A tyrosine in a surface loop, with a glycine next in the chain, marked the site on the target, a DUF6150 family protein from Alteromonadaceae. The binder was an antibody Fv. All structures and outcomes here were computed, and none has been tested experimentally.

Target sequence: MRVFQTFNQGEAHYIAYITQDVSQADLCVYITKNQGLAYGENRWFITNNKTQTDKTLFFGSRGSAQLVVCFVNSPALAGWQRNHPLQGKLCRF

Starting design: VH: EVQLVQSGPELKKPGASVKVSCKASGYTSTDALTNWVRQAPGQGLEWMGWISTATGKPTYADDFKGRFVFSLDTSVSTAYLQISSLKAEDTAVYYCEREDETPNWGQGTLVTVSS VL: DIQVTQSPSSLSASVGDRVTITCITSTDIFTDVNWYQQKPGKVPKLLISGTSFLQPGVPSRFSGSGSGTDFTLTISSLQPEDVATYYCLQVEYLPRTFGQGTKVEIK

The two are predicted to dock like this:
Amino acid sequence: MRVFQTFNQGEAHYIAYITQDVSQADLCVYITKNQGLAYGENRWFITNNKTQTDKTLFFGSRGSAQLVVCFVNSPALAGWQRNHPLQGKLCRF
Amino acid sequence: EVQLVQSGPELKKPGASVKVSCKASGYTSTDALTNWVRQAPGQGLEWMGWISTATGKPTYADDFKGRFVFSLDTSVSTAYLQISSLKAEDTAVYYCEREDETPNWGQGTLVTVSS
Amino acid sequence: DIQVTQSPSSLSASVGDRVTITCITSTDIFTDVNWYQQKPGKVPKLLISGTSFLQPGVPSRFSGSGSGTDFTLTISSLQPEDVATYYCLQVEYLPRTFGQGTKVEIK
């Protein structure tokens, strides 16, 4: 998934909270440096260039977030940790 | 730049076992997936599964659950494919492919199973 | 498992021709398709990842497009060195699945 990181909450498709604790995460995400390797919902390429992205995210507070993410250092650790309303829909809608 | 060097060709009889190695050079990280891909003579590519170098956990495609085992030895930066109870239909070239920020393929290992 | 149907199975074209290879998937895989080139007697090589992103060193005559279930690899002007079998791979769902391949030859 190619992600535009906005600092304007009003334009975001989703608000996400970043946790360092995997046990609190809805989704574990691997950040790739290569946008061609950003497969599916679990591997993100994050950019400030809006014209080449699938979704716009604001990284905000726990209380405002629709999604809690934990960044991981391996694609094999990436994935949904629990059932979530956005599962299967994160890249599409 | 990571280079993958696979073990040499194997000639085996049905019922034997084989262990193919895939050694990475230039590695300094454990955050990769090693894919295994099969190509029977004159046939297309088949994804067999992968193993995480971070967790050591394998994932297998359905046709490769059972006789096929992926493993690691991180002390020598080597992934392994073991095939037990070899059948003639296992005759193929077996590739490893490391999925990191610069994906790269091993040179392939020909396994021939012949009575 | 997701079926990936590649067409044509083989083609023969002249140097300079535009070549188009298609992959159709049995379900929506977003843009999660890779294209590989395997020259005779050689290991496969990743050409294009994520539908349209050319790998370093891949000639600009190669391009990829599509989304959802329909994907295309295009060679804008076929060269003699492009003689190979081409494979698409869906990488959205496990198990990953290759198309059956397209053999490209020069007339």
């Amino acid at each position: 998934m190619r992600v535009f990181q906005t600092f304007n909450q009003g334009e975001a498709h989703y608000i996400a909270y970043i946790t360092q604790d995997v046990s609190q995460a809805d989704l574990c995400v691997y950040i790739t440096k290569n946008q061609g390797l950003a497969y599916g919902e679990n591997r993100w390429f994050i950019t400030n260039n809006k014209t080449q992205t699938d979704k716009t995210l604001f990284f905000g507070s726990r209380g405002s977030a629709q999604l809690v993410v934990c960044f991981v250092n391996s694609p094999a650790l990436a994935g949904w940790q629990r059932n979530h309303p956005l599962q299967g829909k994160l890249c599409r809608f | 730049e990571v280079q993958l060097v696979q073990s040499g060709p194997e000639l085996k009889k049905p019922g034997a076992s084989v262990k193919v190695s895939c050694k990475a050079s230039g590695y300094t990280s454990t955050d990769a997936l090693t894919n295994w891909v099969r190509q029977a003579p004159g046939q297309g590519l088949e994804w067999m599964g992968w193993i995480s170098t971070a967790t050591g956990k394998p994932t297998y495609a359905d046709d490769f659950k059972g006789r096929f085992v992926f493993s690691l030895d991180t002390s020598v930066s080597t992934a392994y494919l073991q095939i037990s109870s070899l059948k003639a239909e296992d005759t193929a070239v077996y590739y490893c492919e490391r999925e990191d920020e610069t994906p790269n393929w091993g040179q392939g290992t020909l396994v021939t199973v012949s009575s | 498992d997701i079926q990936v149907t590649q067409s044509p199975s083989s083609l023969s074209a002249s140097v300079g021709d535009r070549v188009t290879i298609t992959c159709i998937t049995s379900t929506d895989i977003f843009t999660d398709v890779n294209w590989y080139q395997q020259k005779p007697g050689k290991v496969p090589k990743l050409l294009i990842s994520g539908t349209s992103f050319l790998q370093p060193g891949v000639p600009s005559r190669f391009s990829g497009s599509g989304s959802g279930t329909d994907f295309t690899l295009t060679i804008s002007s076929l060269q003699p060195e492009d003689v190979a079998t081409y494979y698409c791979l869906q990488v959205e769902y496990l198990p990953r699945t290759f198309g059956q391949g397209t053999k490209v030859e020069i007339k």

Numbering runs sequentially along each chain; H: and L: mark the binder's heavy and light chains, and unprefixed residues are the target's. Initially, the light chain lay against the loop from Gln35 to Gly40, which holds that tyrosine, Tyr39. The heavy chain reached Tyr30, Arg43 and the helix at Pro75. Each candidate was built from the incumbent, the best design so far, and compared with it.

## Candidate 1: CDR-H3

H:p.Thr102Tyr replaced a residue with no steady target contact. The swap was predicted to be neutral, and the incumbent stayed. Tyrosine found no lasting partner either, which probably explained the indifference.

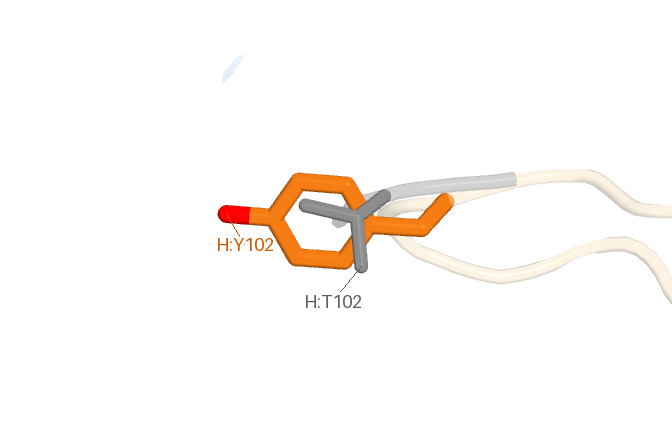
H:p.Thr102Tyr, with no target residue close enough to draw; close-ups show old side chains in gray, new ones in orange and target residues in blue. Here and below, any dashes link polar atoms that lie close in one sampled model; the discussion ignores those that don't recur across predictions.

## Candidate 2: Light-chain loops

L:p.Asn34Gln, L:p.Phe53Tyr and L:p.Val91Asn came together. L:Asn34 had hydrogen-bonded to Tyr39, L:Val91 had packed against it, and L:Phe53 had rested on Gln35 and Gly36.

The set was predicted to destabilize the complex severely. No reliable binding geometry emerged. Altering two partners of Tyr39 may have spoiled its seat, although no swap was isolated.

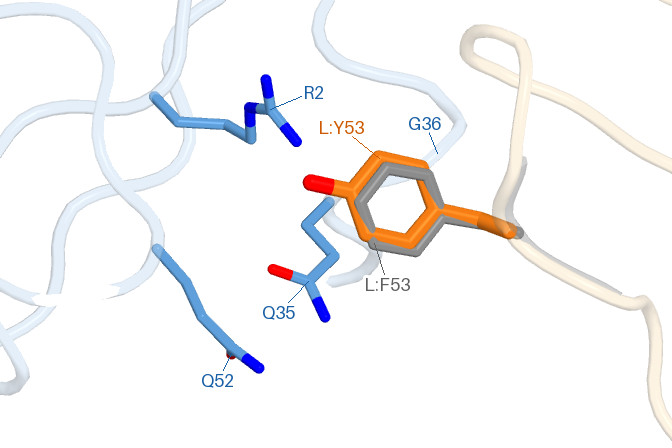
L:p.Phe53Tyr, laid onto the incumbent's pose, near Arg2, Gln35, Gly36 and Gln52.

## Candidate 3: Both chains

H:p.Ala54Gly changed a residue without steady contacts, H:p.Pro103Ile one touching Leu37, and L:p.Asn34Asp the hydrogen-bond partner of Tyr39.

Predicted to boost binding, this candidate became the incumbent. The old contacts persisted, and H:Glu101 gained a backbone hydrogen bond to Asn34. A carboxylate may accept the tyrosine's hydroxyl hydrogen more strongly, and removing proline may have freed CDR-H3, but the credit could not be divided.

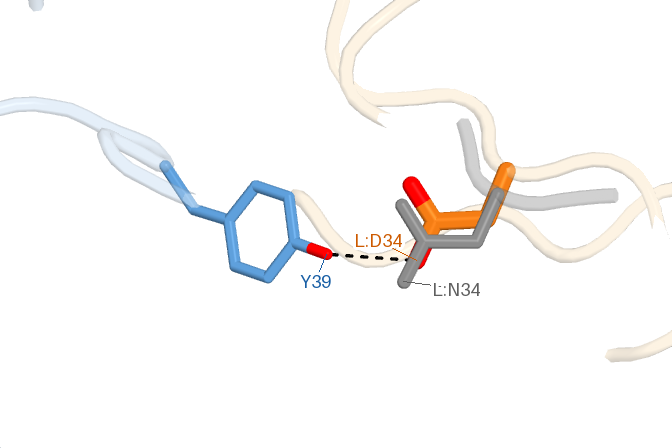
L:p.Asn34Asp beside Tyr39.

## Candidate 4: Framework and loops

H:p.Leu33His, L:p.Asp34Asn and L:p.Ser49Asp altered a contact with Pro75 and hydrogen bonds to Tyr39 and the Gly36 backbone, respectively.

Predicted binding diminished sharply, and the complex could not be modelled with confidence. Since L:Asn34 had been tolerated at the start, the other swaps were likelier causes; aspartate, for instance, cannot donate a hydrogen bond as serine can.

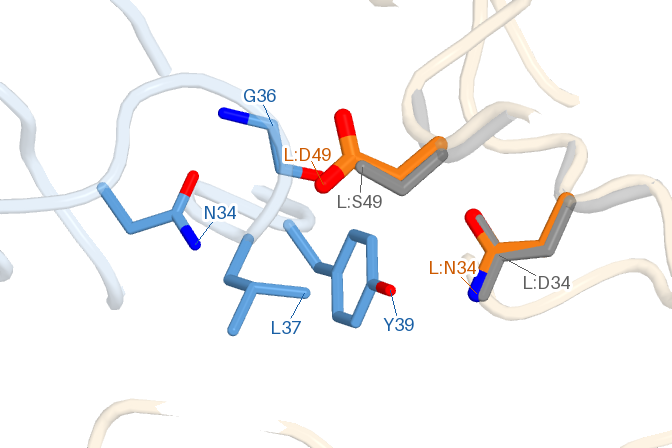
L:p.Ser49Asp and L:p.Asp34Asn, laid onto the incumbent's pose, near Gly36, Leu37 and Tyr39.

## Candidate 5: CDR-H1

H:p.Asp31Asn removed the charge from a residue lying against Ser74. The prediction was essentially unchanged, so the incumbent remained. Asparagine kept that contact and also touched Asn73, hydrogen-bonding to its backbone, apparently without net benefit.

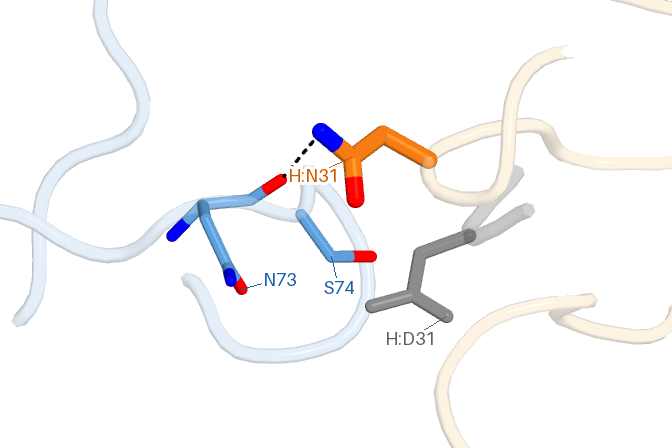
H:p.Asp31Asn near Asn73 and Ser74.

## Candidate 6: CDR-L3

L:p.Glu92Asp shortened a side chain that, in the incumbent, formed a salt bridge with Arg92.

This single swap was predicted to stabilize the complex and was carried forward. Aspartate hydrogen-bonded to the Gly40 backbone instead. L:Phe30 gained Gly40 and Glu41 while leaving Asp54, and H:Leu33 lost Pro75. The shorter acid probably let the light chain settle closer to the Tyr39 loop.

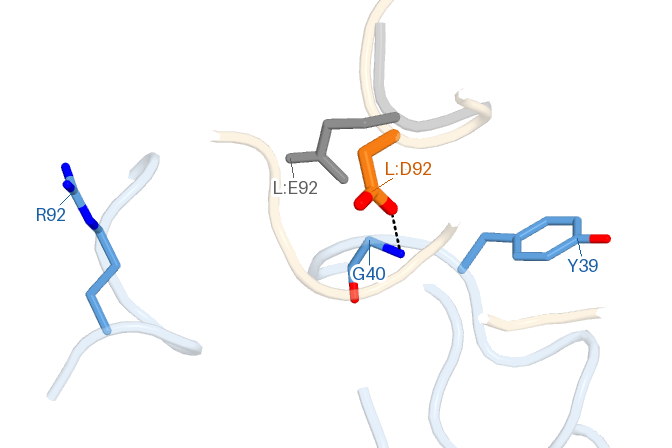
L:p.Glu92Asp with Tyr39, Gly40 and Arg92.

## Candidate 7: CDR-H3 and CDR-L1

H:p.Glu101Asp, H:p.Thr102Phe and L:p.Phe30Gly were combined. H:Glu101 had hydrogen-bonded to Tyr30, Thr32 and the Lys33 backbone, H:Thr102 had grazed Leu37, and L:Phe30 had covered Gly40, Glu41, Gly88 and Cys91.

The combination was predicted to be strongly deleterious and yielded no dependable pose. Losing the broad aromatic surface of L:Phe30 was a plausible cause.

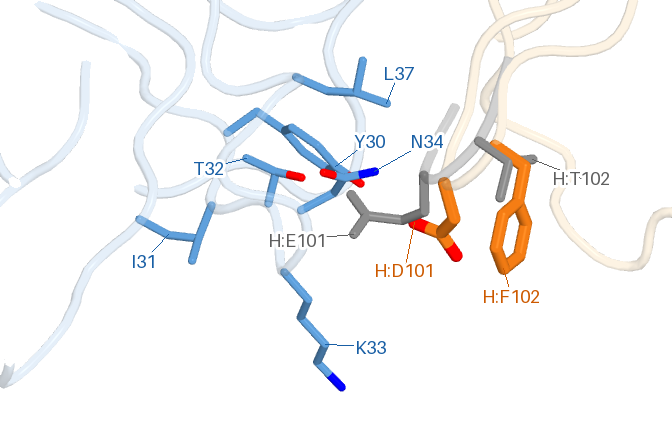
H:p.Glu101Asp and H:p.Thr102Phe, laid onto the incumbent's pose, near Tyr30, Thr32, Lys33 and Leu37.

## Candidate 8: Light-chain loops

L:p.Asp34Ile, L:p.Phe53Ser and L:p.Arg96Gln replaced the hydrogen-bond partner of Tyr39, a ring against Arg2, Gln35 and Gly36, and a positive charge near Arg43.

A large predicted destabilization followed, leaving the binder's placement uncertain. Isoleucine cannot hydrogen-bond through its side chain and serine offers little surface, losses that may have outweighed any relief of charge repulsion.

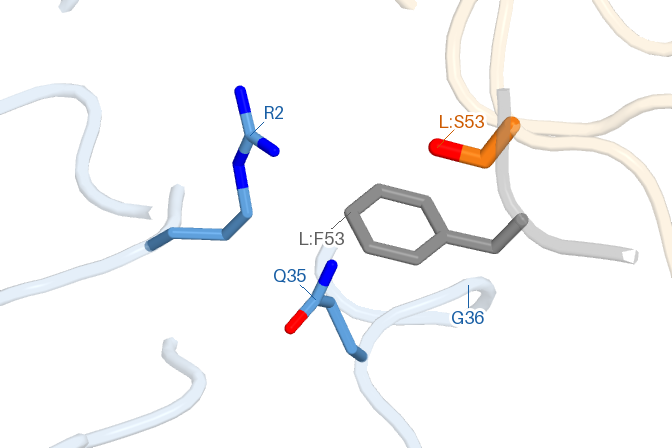
L:p.Phe53Ser near Arg2, Gln35 and Gly36.

## Candidate 9: CDR-H3 and CDR-L1

H:p.Glu101Asp, at the residue bonded to Tyr30, Thr32 and Lys33, was joined by L:p.Thr31His and L:p.Asp32Ser. L:Thr31 had hydrogen-bonded to Arg2, while L:Asp32 had formed a salt bridge with Arg2, touched Tyr39 and bonded to the Gly40 backbone.

The trio was predicted to be beneficial and supplied the new incumbent. L:His31 hydrogen-bonded to both Arg2 and Asp54, L:Ser32 retained only Tyr39, and H:Asp101 only Tyr30. L:Phe30 gained Met1 and Asp54, and H:Ser52 bonded to the Ala76 backbone. A better fit of CDR-L1 may have compensated for the lost bonds, though no swap was tested alone.

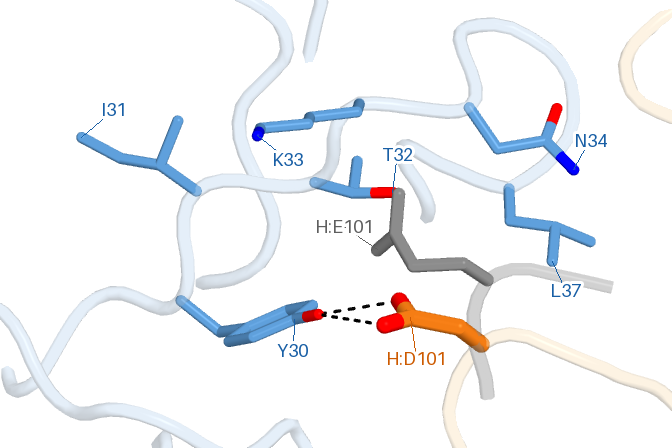
H:p.Glu101Asp near Tyr30, Thr32 and Lys33.

## Candidate 10: CDR-H2

H:p.Ser52Asp replaced the serine bonded to the Ala76 backbone. It was predicted to diminish binding. Aspartate merely touched Ala76, and L:Phe30 lost Met1, Asp54 and Leu90, although H:Asp101 gained a bond to Thr32. The site probably preferred a small hydroxyl to a charge.

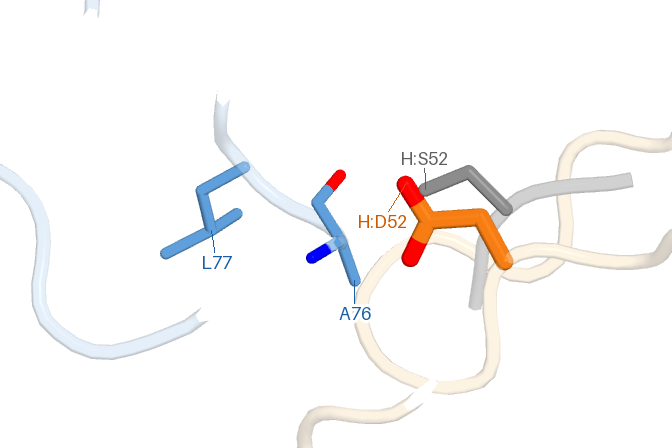
H:p.Ser52Asp beside Ala76 and Leu77.

## Candidate 11: Three loops

H:p.Asp31Asn, L:p.Gln55Glu and L:p.Val91Pro changed a residue with a backbone hydrogen bond to Ser74, one lacking steady contacts, and one against Tyr39.

The predicted effect was deleterious. Those contacts survived, but L:Phe30 shifted from Met1, Gly40 and Glu41 toward Phe93. Because H:p.Asp31Asn had earlier been neutral, suspicion fell on the light-chain swaps; proline may have reshaped CDR-L3.

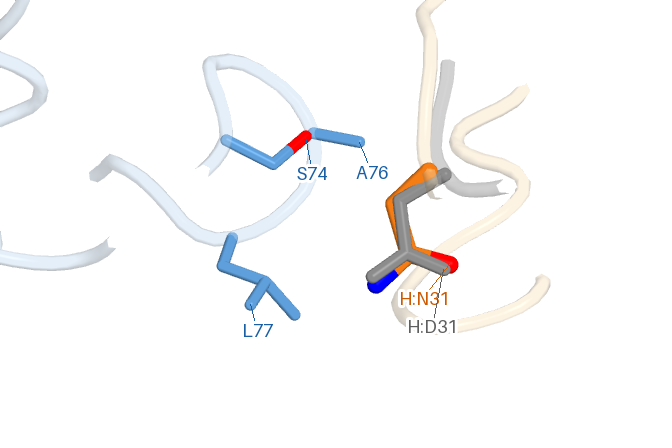
H:p.Asp31Asn near Ser74, Ala76 and Leu77.

## Candidate 12: Two aromatics and a threonine

H:p.Thr102Val, L:p.Phe30Trp and L:p.Tyr93Lys came together. H:Thr102 had brushed Leu37; L:Phe30 had spanned Met1, Gly40, Glu41, Asp54, Leu90 and Cys91; L:Tyr93 had lain on Glu41, Gly88 and Cys91.

These swaps were predicted to destabilize the complex greatly. Valine still only brushed Leu37, tryptophan kept just Met1, Asp54 and Cys91, and lysine sat near the like-charged Arg92. L:Ser32 lost Tyr39 and L:Asp92 lost Gly40, suggesting that bulk and repulsion had loosened the hold on the loop.

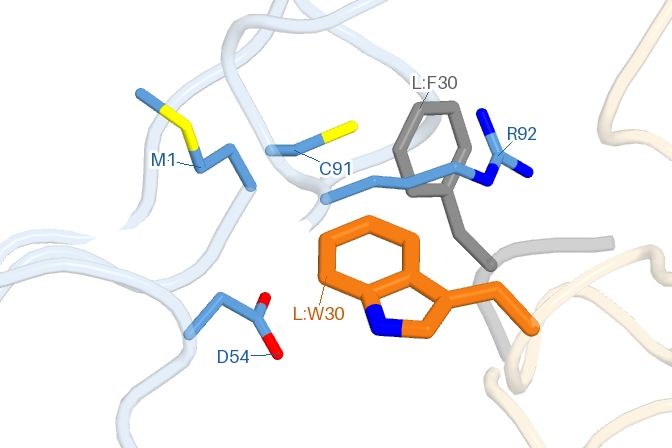
L:p.Phe30Trp, with the incumbent laid onto the new pose, near Met1, Asp54, Cys91 and Arg92.

## Candidate 13: CDR-H1 and CDR-L1

H:p.Leu33Ile, L:p.His31Thr and L:p.Ser32Asn altered contacts with Ala76, the Arg2 and Asp54 pair, and Tyr39, respectively.

Binding was predicted to diminish. Isoleucine added Pro75 and asparagine bonded to Arg2, but threonine scarcely reached Arg2 or Asp54, and L:Phe30 lost Gly40, Glu41 and Leu90. The new contacts seemingly could not replace the histidine bridge and the ring's packing.

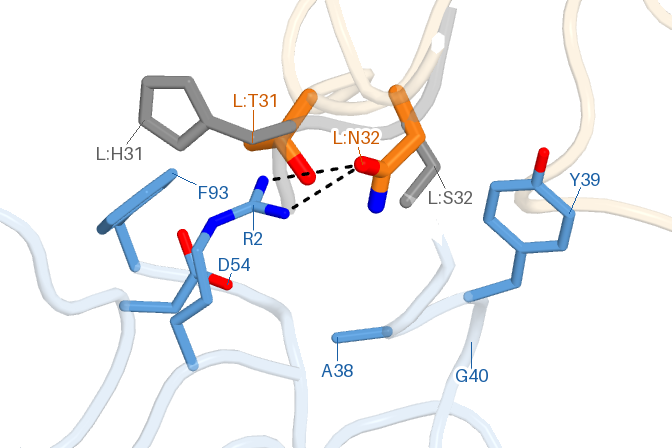
L:p.Ser32Asn and L:p.His31Thr near Arg2, Tyr39 and Asp54.

## Candidate 14: CDR-H2 and CDR-L3

H:p.Gly54Val, L:p.Asp92Met and L:p.Tyr93Trp enlarged three residues. H:Gly54 had skimmed Ala76 and Leu77, L:Asp92 had bonded to the Gly40 backbone, and L:Tyr93 had touched Glu41, Gly88 and Cys91.

The candidate was predicted to be deleterious. Valine packed against Leu77 and methionine against Gly40 and Cys91, but the Gly40 hydrogen bond vanished. Tryptophan lost Cys91, and L:Phe30 left Met1, Gly40 and Glu41, perhaps through crowding.

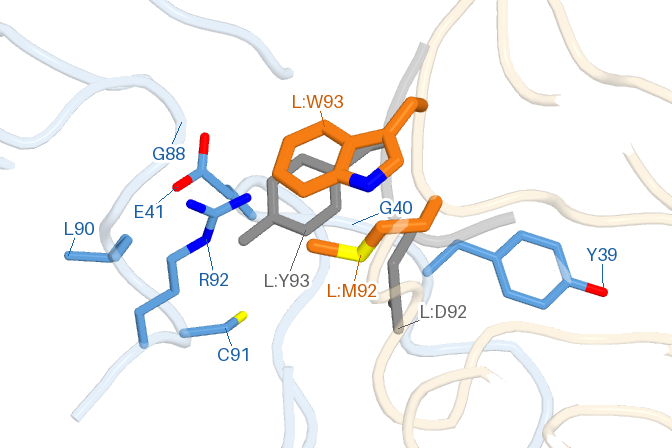
L:p.Tyr93Trp and L:p.Asp92Met near Gly40, Glu41, Gly88 and Cys91.

## Candidate 15: CDR-L1 and CDR-L3

L:p.Phe30Gly, L:p.His31Thr and L:p.Tyr93Lys removed the two rings flanking Glu41 and Cys91 and the histidine linking Arg2 to Asp54.

Together they were predicted to destabilize the complex. Glycine made no steady contact, threonine bonded only to Arg2, and lysine again approached Arg92. L:Ser32 and L:Asp92 again lost the loop, consistent with the rings helping to seat it.

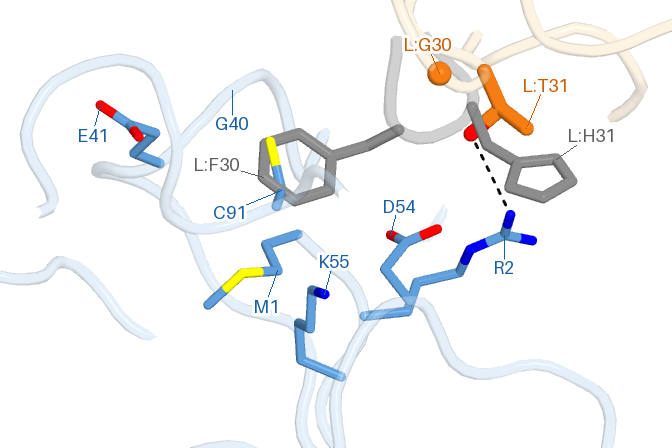
L:p.Phe30Gly and L:p.His31Thr near Met1, Arg2, Asp54 and Cys91.

## What the predictions favored

Candidate 9 was the overall best, carrying H:p.Ala54Gly, H:p.Glu101Asp, H:p.Pro103Ile, L:p.Thr31His, L:p.Asp32Ser, L:p.Asn34Asp and L:p.Glu92Asp. It was predicted to bind far better than the starting design, with moderate confidence in the modelled interface.

Final design: VH: EVQLVQSGPELKKPGASVKVSCKASGYTSTDALTNWVRQAPGQGLEWMGWISTGTGKPTYADDFKGRFVFSLDTSVSTAYLQISSLKAEDTAVYYCEREDDTINWGQGTLVTVSS VL: DIQVTQSPSSLSASVGDRVTITCITSTDIFHSVDWYQQKPGKVPKLLISGTSFLQPGVPSRFSGSGSGTDFTLTISSLQPEDVATYYCLQVDYLPRTFGQGTKVEIK

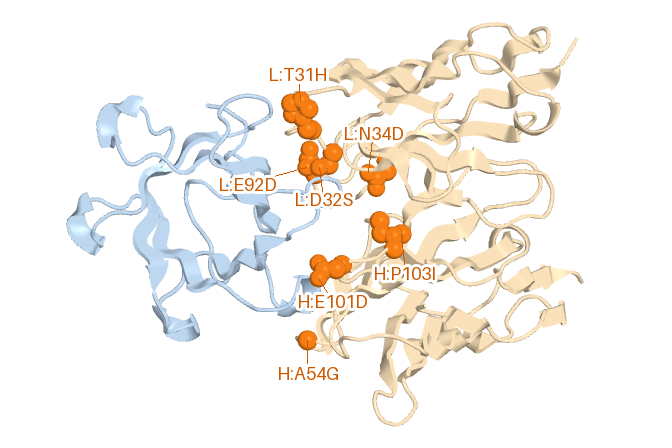
The final complex, with the target pale blue, the binder pale orange and side chains differing from the start as orange spheres.

The predictions favored a close fit around the Tyr39 loop: a short hydrogen-bonding residue at L:34, nonpolar packing from L:Val91 and H:Ile103, and aspartate at L:92 for the Gly40 backbone. L:Ser49 and L:Phe53 held Gly36, L:Phe30 and L:Tyr93 covered the surface around Glu41 and Cys91, and L:His31 bridged Arg2 and Asp54. On the heavy chain, acids at H:99 and H:101 met Arg43 and Tyr30, and a small hydroxyl at H:52 suited the Ala76 backbone.

Most of these preferences were inferred from combined swaps; only those at L:92 and H:52 were isolated. With that caution, the predictions argued against removing or enlarging the rings at L:30 and L:93, placing lysine near Arg92, or putting aspartate where serine bonded to the target's backbone.